Antibody Fv variants against a Bacillota methyltransferase

The target is a methyltransferase from Bacillota, possibly a single domain of the full protein.

Target sequence: MSNYVYILKCGDGSLYTGYTTDLKKRLKAHNDGIASKYTASHLPVKMVFSEECIDKSDALKKEYFIKTLTRENKIKLIQNKLSLQNLYDKYLLKNNEKRK

Starting Fv: VH: QVQLVQSGAEVKKPGASVKVSCKASGYNSTERAIHWVRQAPGQGLEWMGRIVLKVGDIKYAPRLQDRVTMTRDTSTSTVYMELSSLRSEDTAVYYCARNELSSLGYWGQGTTVTVSS VL: DVVMTQSPLSLPVTLGQPASISCKSSQSLLFDDDPTGLNWFQQRPGQSPRRLIYWASTRASGVPDRFSGSGSGTDFTLKISRVEAEDVGVYYCMQLLEFPFTFGQGTRLEIK

The site comprises target residues in helices (F65, N73, K76, Q85, N86, L87, D89, K90, L93, K94), a strand (E51, E52) and loops (C53, I54, L69, N80 to S83). Binder residues carry H: for the heavy chain or L: for the light chain, and target residues have no prefix. Numbering is sequential along each chain.

The structures here are computed, and every effect on binding is a prediction drawn from them, with nothing measured. The starting Fv is the first running best. It cannot be placed reliably on the target, so its contacts are unknown.

1. L:D32→S exchanges an acid in CDR-L1, with no assignable partner, for a small neutral hydroxyl side chain. Predicted affinity decreases, and the starting Fv stays the running best. The variant has no dependable placement either, so contacts cannot explain the loss.

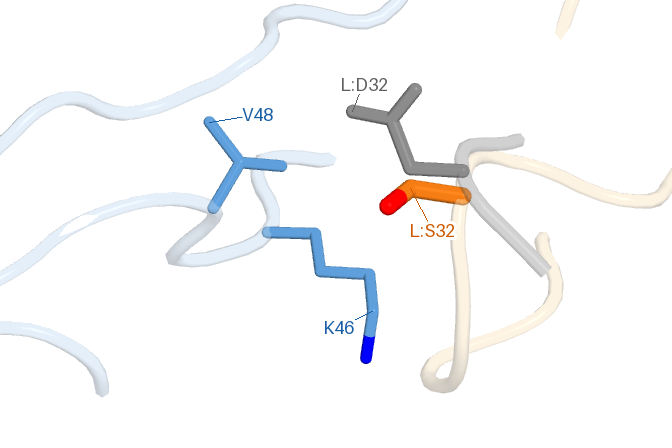
L:D32→S near target K46 and V48, with the old binder laid onto the new pose, the old side chain gray, the new one orange and target residues blue. These views use one predicted model apiece and draw its polar contacts as dashes; the text goes by what most predictions agree on, which may be fewer bonds.

2. L:L96→Q puts a polar amide in place of a CDR-L3 leucine whose contacts are unknown. The result is a decrease in predicted affinity, and leucine is kept. The binding mode remains unresolved, leaving no structural reason to offer.

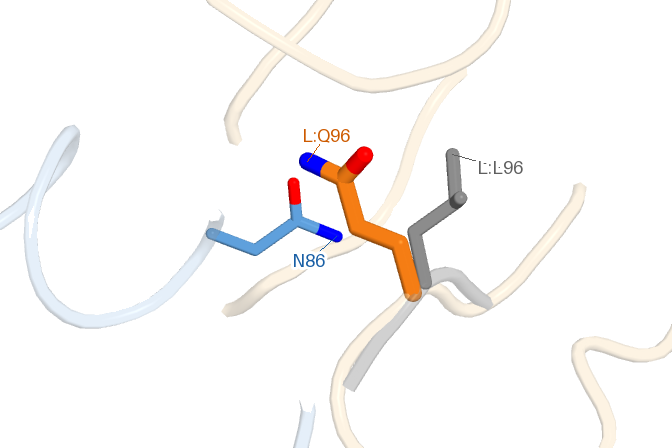
L:L96→Q beside target N86.

3. In L:F31→K, a CDR-L1 aromatic ring with no established partners gives way to a flexible, positively charged chain. Predicted affinity decreases, so phenylalanine stays. Loss of hydrophobic surface is a possible cause, although neither model is firm enough to show it.

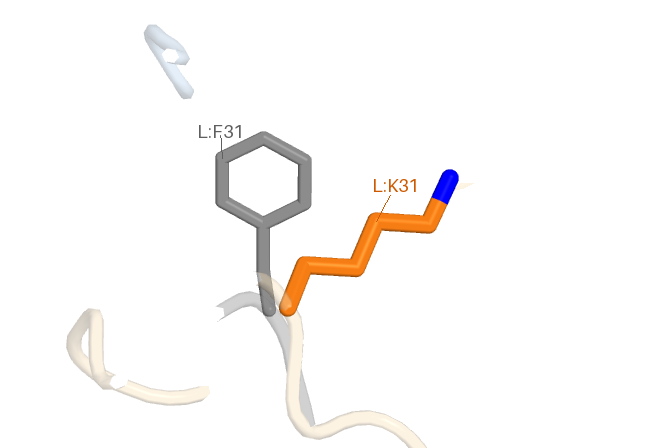
L:F31→K, with the old binder laid onto the new pose and no target residue close enough to draw.

4. H:L101→I + L:L97→I converts two leucines, in CDR-H3 and CDR-L3, to their isomer. Neither has known contacts. Predicted affinity decreases and the pair is dropped. Isoleucine branches closer to the backbone and may fit these loops less well, but the pose is uncertain and the two effects cannot be separated.

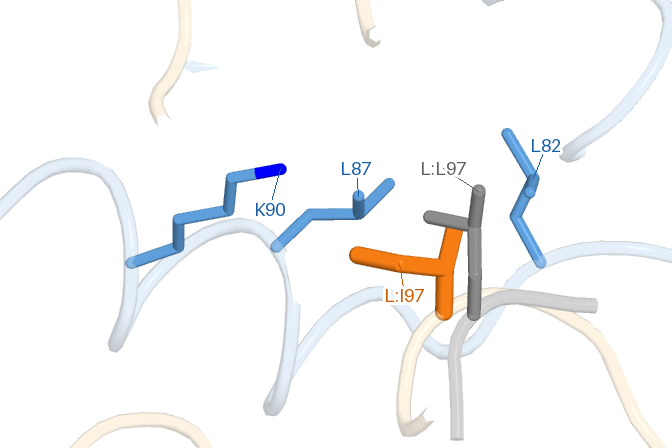
L:L97→I with target L82, L87 and K90.

5. H:K54→D reverses the charge and shortens the side chain at a CDR-H2 position with undetermined neighbours. This decreases predicted affinity, and lysine is retained. Either reach or charge could matter, and without a settled complex the question stays open.

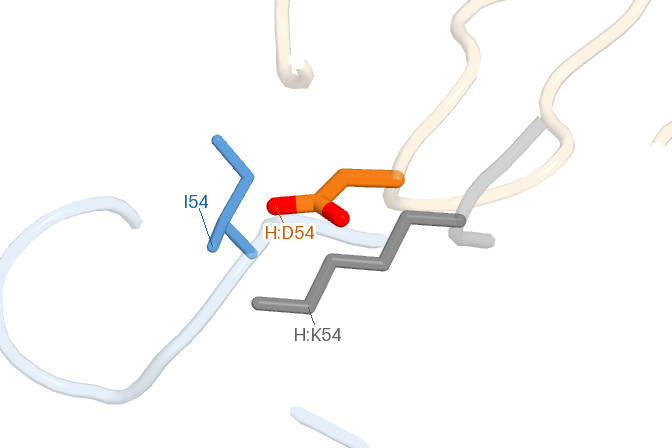
H:K54→D beside target I54.

6. H:S102→P + L:G37→A alters two small residues, in CDR-H3 and CDR-L1, neither with an identified partner. Predicted affinity decreases, and neither replacement is carried forward. Both restrict backbone freedom, which might disfavor a useful loop shape, but there is no trustworthy pose to check this against.

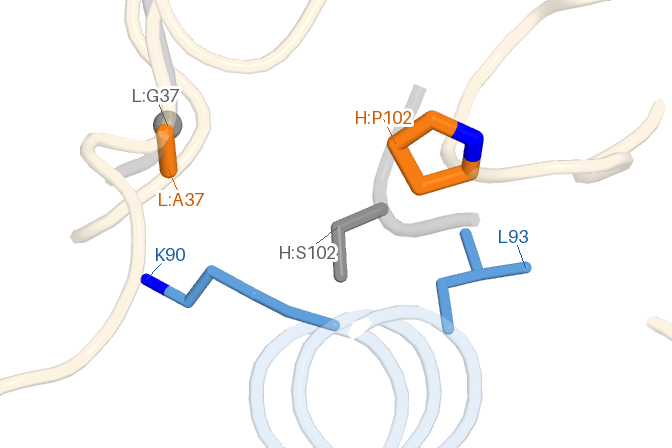
H:S102→P + L:G37→A near target K90 and L93, with the old binder superposed on the new pose.

7. L:D34→G removes an acidic CDR-L1 side chain whose contacts are undefined. A decrease in predicted affinity follows, so aspartate stays. The Fv still has no clear placement. The cost could come from the lost charge or from a more flexible loop.

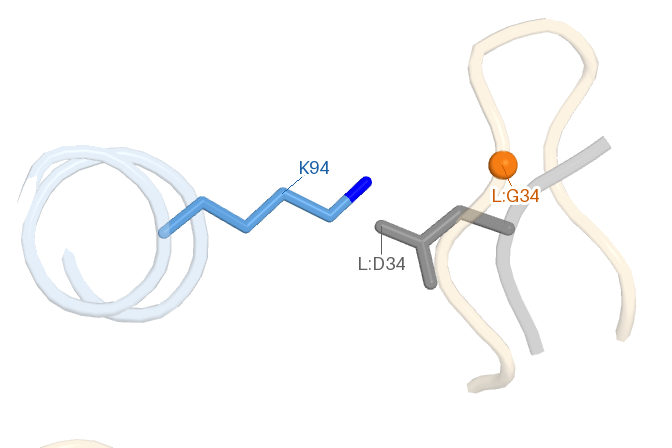
L:D34→G near target K94, with the old binder laid onto the new pose.

8. L:F31→E + L:F99→L replaces two phenylalanines of unknown role, one in CDR-L1 with an acid and one in CDR-L3 with a smaller hydrophobe. Predicted affinity decreases, leaving the starting Fv as the running best. The pose is again unresolved. The result agrees with trial 3 on the value of L:F31, though either replacement could be responsible.

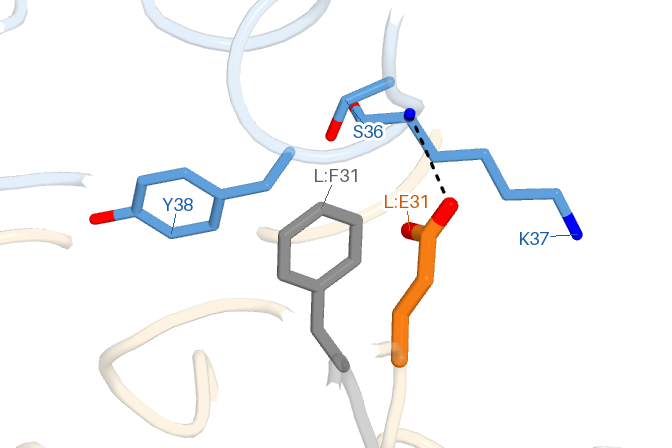
L:F31→E near target S36, K37 and Y38, with the old binder superposed on the new pose.

9. H:A33→Y + L:G37→Y puts tyrosines in place of two very small residues, in CDR-H1 and CDR-L1, that have no assigned contacts. Predicted affinity increases, and this variant becomes the running best. The complex is now defined well enough to read. H:Y33 hydrogen-bonds to E51 and rests against Q85, while L:Y37 lies against N86, L87 and K90. The large rings plausibly fill space that alanine and glycine leave empty, giving both chains a hold on the same helical stretch. The gain belongs to the pair, since neither is tested alone.

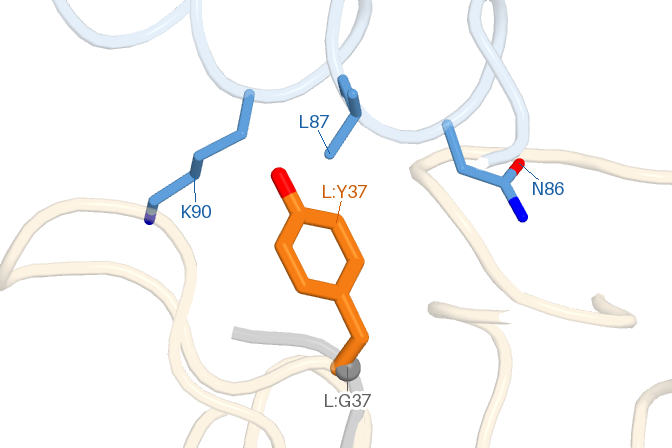
L:G37→Y with target N86, L87 and K90.

10. L:F31→V + L:F99→V shrinks two aromatic side chains. In the running best, L:F31 sits against L69, N73 and L87, while L:F99 contacts L82 and S83 and shares a backbone-to-backbone hydrogen bond with K81. Predicted affinity decreases sharply, and both rings are kept. The variant loses its defined pose. Valine is hydrophobic but probably too short to cover the target leucines from one or both positions.

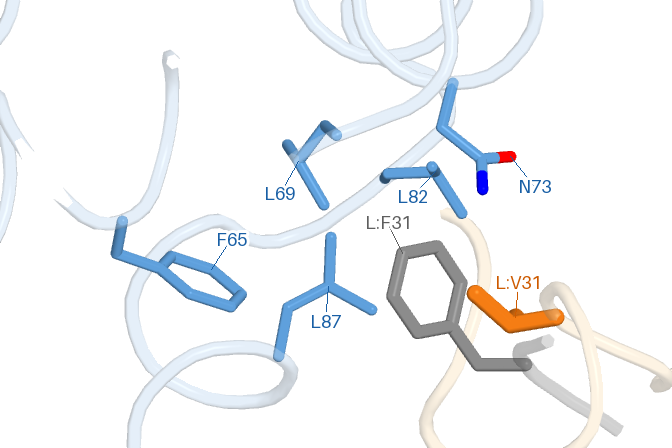
L:F31→V with target F65, L69, N73, L82 and L87.

11. H:V55→R places a long, positive side chain in CDR-H2, where valine touches E52. Predicted affinity decreases, so valine remains. Arginine could in principle pair with that glutamate, but the model no longer places the Fv with confidence. The position may have too little room for it.

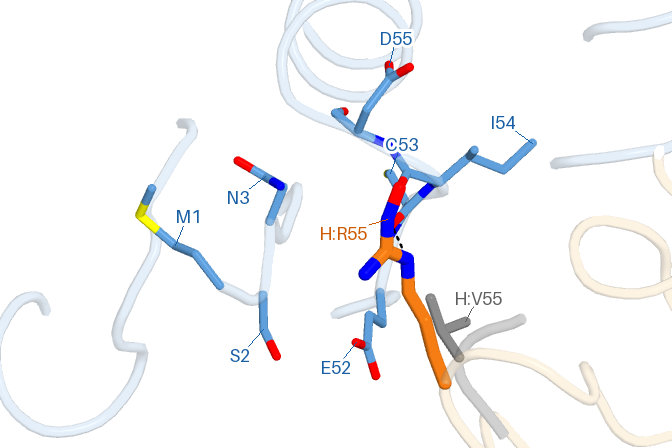
H:V55→R with nearby target residues, including E52, C53, I54 and D55.

12. L:L96→E introduces an acid where leucine hydrogen-bonds to N86 through its backbone. Predicted affinity increases, and the replacement joins the running best. Glutamate keeps that bond and also packs against N86. Elsewhere, H:S103 gains a hydrogen bond to N86 and L:D34 meets K90. Hydrogen bonds are lost from H:Y33 to E51, from H:N99 to N86 and from H:S102 to the N86 backbone. With so much rearranged, a better fit around N86 is only a tentative explanation. The similarly shaped glutamine lowers predicted affinity in trial 2, which suggests a role for charge, although that trial lacks the two added tyrosines.

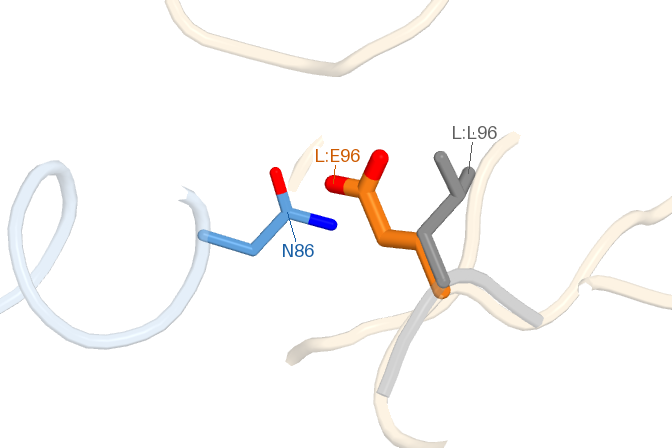
L:L96→E beside target N86.

13. H:V55→F + L:F31→Y enlarges a valine that now touches E52 and I54, and adds a hydroxyl to the ring lying among L69, N73, L82 and L87. There is a large decrease in predicted affinity, and both replacements are discarded. No reliable pose remains. Phenylalanine may crowd the surface near E52, as proposed for arginine, or the hydroxyl may be costly to bury among leucines. This trial cannot tell which.

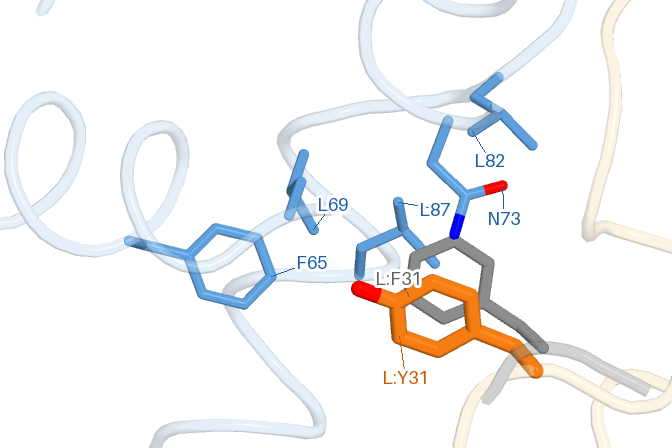
L:F31→Y with target F65, L69, N73, L82 and L87.

14. L:F31→D alone substitutes a short acid for the ring that contacts L69, N73, L82 and L87. Predicted affinity decreases steeply, and the running best is unchanged. The placement of the Fv becomes uncertain too. A carboxylate is costly to strip of water and offers these leucines little surface. A need for a large nonpolar side chain would explain this result and fit the variants carrying lysine, glutamate, valine or tyrosine here.

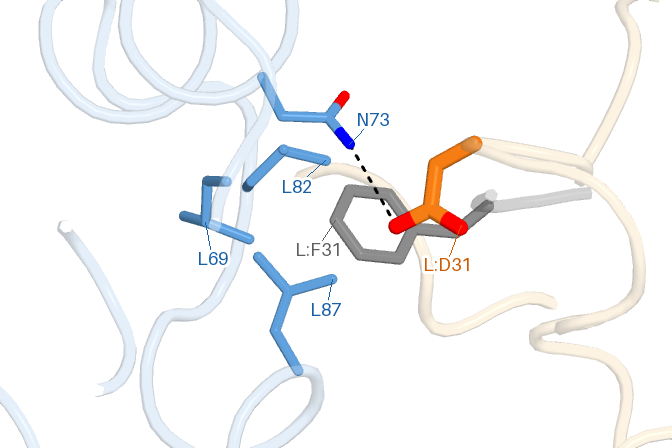
L:F31→D with target L69, N73, L82 and L87.

15. H:V52→L adds one carbon to a CDR-H2 side chain that only grazes target I54. Predicted affinity increases greatly, making this the running best. Leucine packs against I54, and H:R50 gains a hydrogen bond to S83, while L:E96 gives up its packing against N86. The longer side chain likely closes a gap between two hydrophobic surfaces, and the other changes suggest that the Fv settles a little differently.

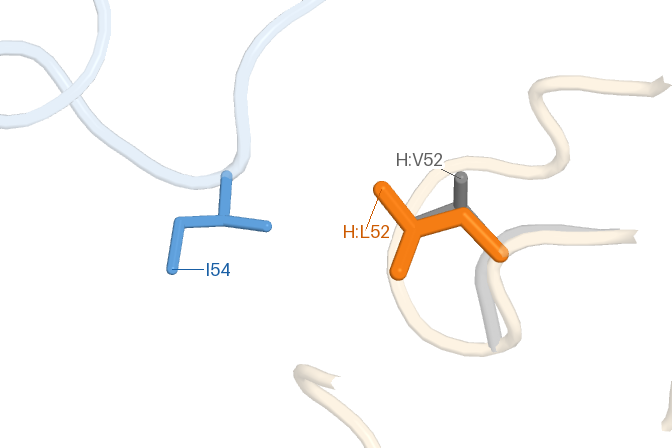
H:V52→L beside target I54.

16. L:F101→E puts an acid in place of a CDR-L3 ring that has only marginal contact with S83 and N86. Predicted affinity decreases, so phenylalanine is retained. Glutamate just brushes N86, and such a small change in contacts explains little. This part of CDR-L3 often packs against the heavy chain, so the ring may help to support the binding surface.

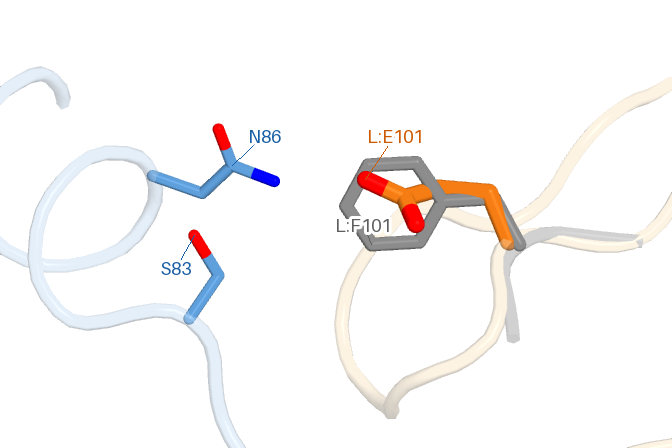
L:F101→E with target S83 and N86.

17. L:E96→D shortens the acidic residue whose backbone hydrogen-bonds to N86. Predicted affinity is essentially unchanged, and the running best keeps glutamate. Aspartate preserves the backbone bond and adds a side-chain hydrogen bond to N86, and H:N99 regains its own bond to that residue. Either acid appears to serve. The added bonds may bring no net gain because they displace bonds to water.

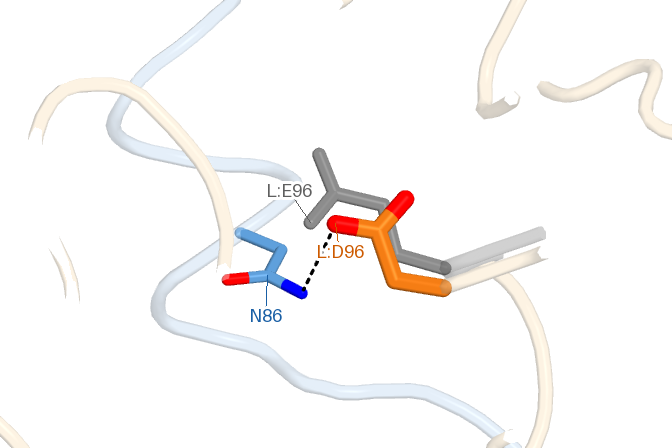
L:E96→D beside target N86.

18. H:S103→P + L:P35→D replaces a CDR-H3 serine that hydrogen-bonds to N86 and a CDR-L1 proline with no consistent target contact. Predicted affinity increases, and both replacements enter the running best. H:P103 packs against N86, while L:D35 lies against K90 and K94 and forms a salt bridge with K94. Its neighbour L:D34 trades contact with K90 for a salt bridge to K94, and L:W55 gains contact with D89. Matching an acidic loop to these lysines probably helps, and proline may steady CDR-H3, but the separate contributions are unknown.

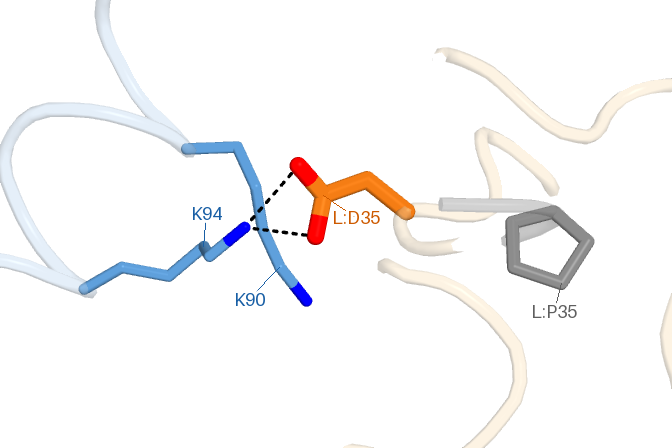
L:P35→D near target K90 and K94, with the old binder laid onto the new pose.

The best design overall is the variant from trial 18, carrying H:A33→Y + H:V52→L + H:S103→P + L:P35→D + L:G37→Y + L:L96→E. Its predicted affinity is far above that of the starting Fv, and its interface is modelled with confidence.

Final Fv: VH: QVQLVQSGAEVKKPGASVKVSCKASGYNSTERYIHWVRQAPGQGLEWMGRILLKVGDIKYAPRLQDRVTMTRDTSTSTVYMELSSLRSEDTAVYYCARNELSPLGYWGQGTTVTVSS VL: DVVMTQSPLSLPVTLGQPASISCKSSQSLLFDDDDTYLNWFQQRPGQSPRRLIYWASTRASGVPDRFSGSGSGTDFTLKISRVEAEDVGVYYCMQELEFPFTFGQGTRLEIK

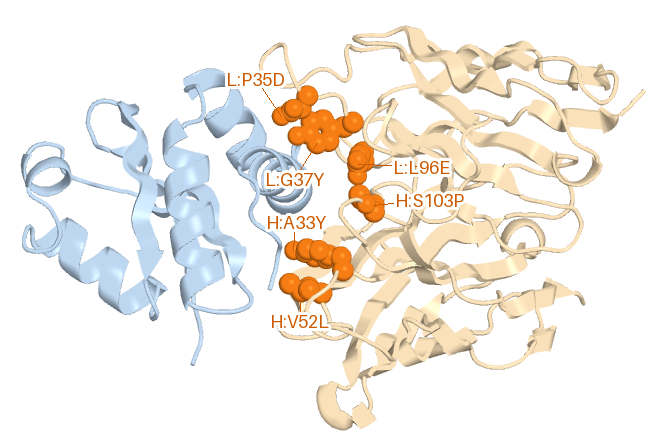
The whole final complex, with the target pale blue, the binder pale orange and side chains that differ from the start as orange spheres.

The predictions favor a binder that covers two hydrophobic areas of this target. The patch of L69, L82 and L87 is best met by phenylalanine at L:31, with L:L97 and L:F99 against L82 and the backbone of L:F99 bonded to K81. Target I54 favors the reach of leucine over valine at H:52. Nearby, H:E31 and H:K54 also touch I54, the lysine bonding to its backbone, and a compact valine at H:55 rests on E52.

Along the helical stretch from Q85 to K94, the favored design uses rings and acids. Tyrosines at H:33 and L:37, supported as a pair, cover Q85, L87 and K90, and L:W55 lies across D89, K90 and L93. N86 is met by proline at H:103 and by the backbone of L:96, where either acid suits. Aspartates at L:34 and L:35 pair with K94, although L:D35 and H:P103 are only tested together.

The predictions argue most clearly against charge at L:31. They also disfavor acids at H:54 and L:101, removal of the aspartates at L:32 and L:34, and probably bulky side chains at H:55. Extra hydrogen bonds alone need not raise predicted affinity, whereas a modest extension of a hydrophobic side chain toward a nonpolar partner can raise it greatly.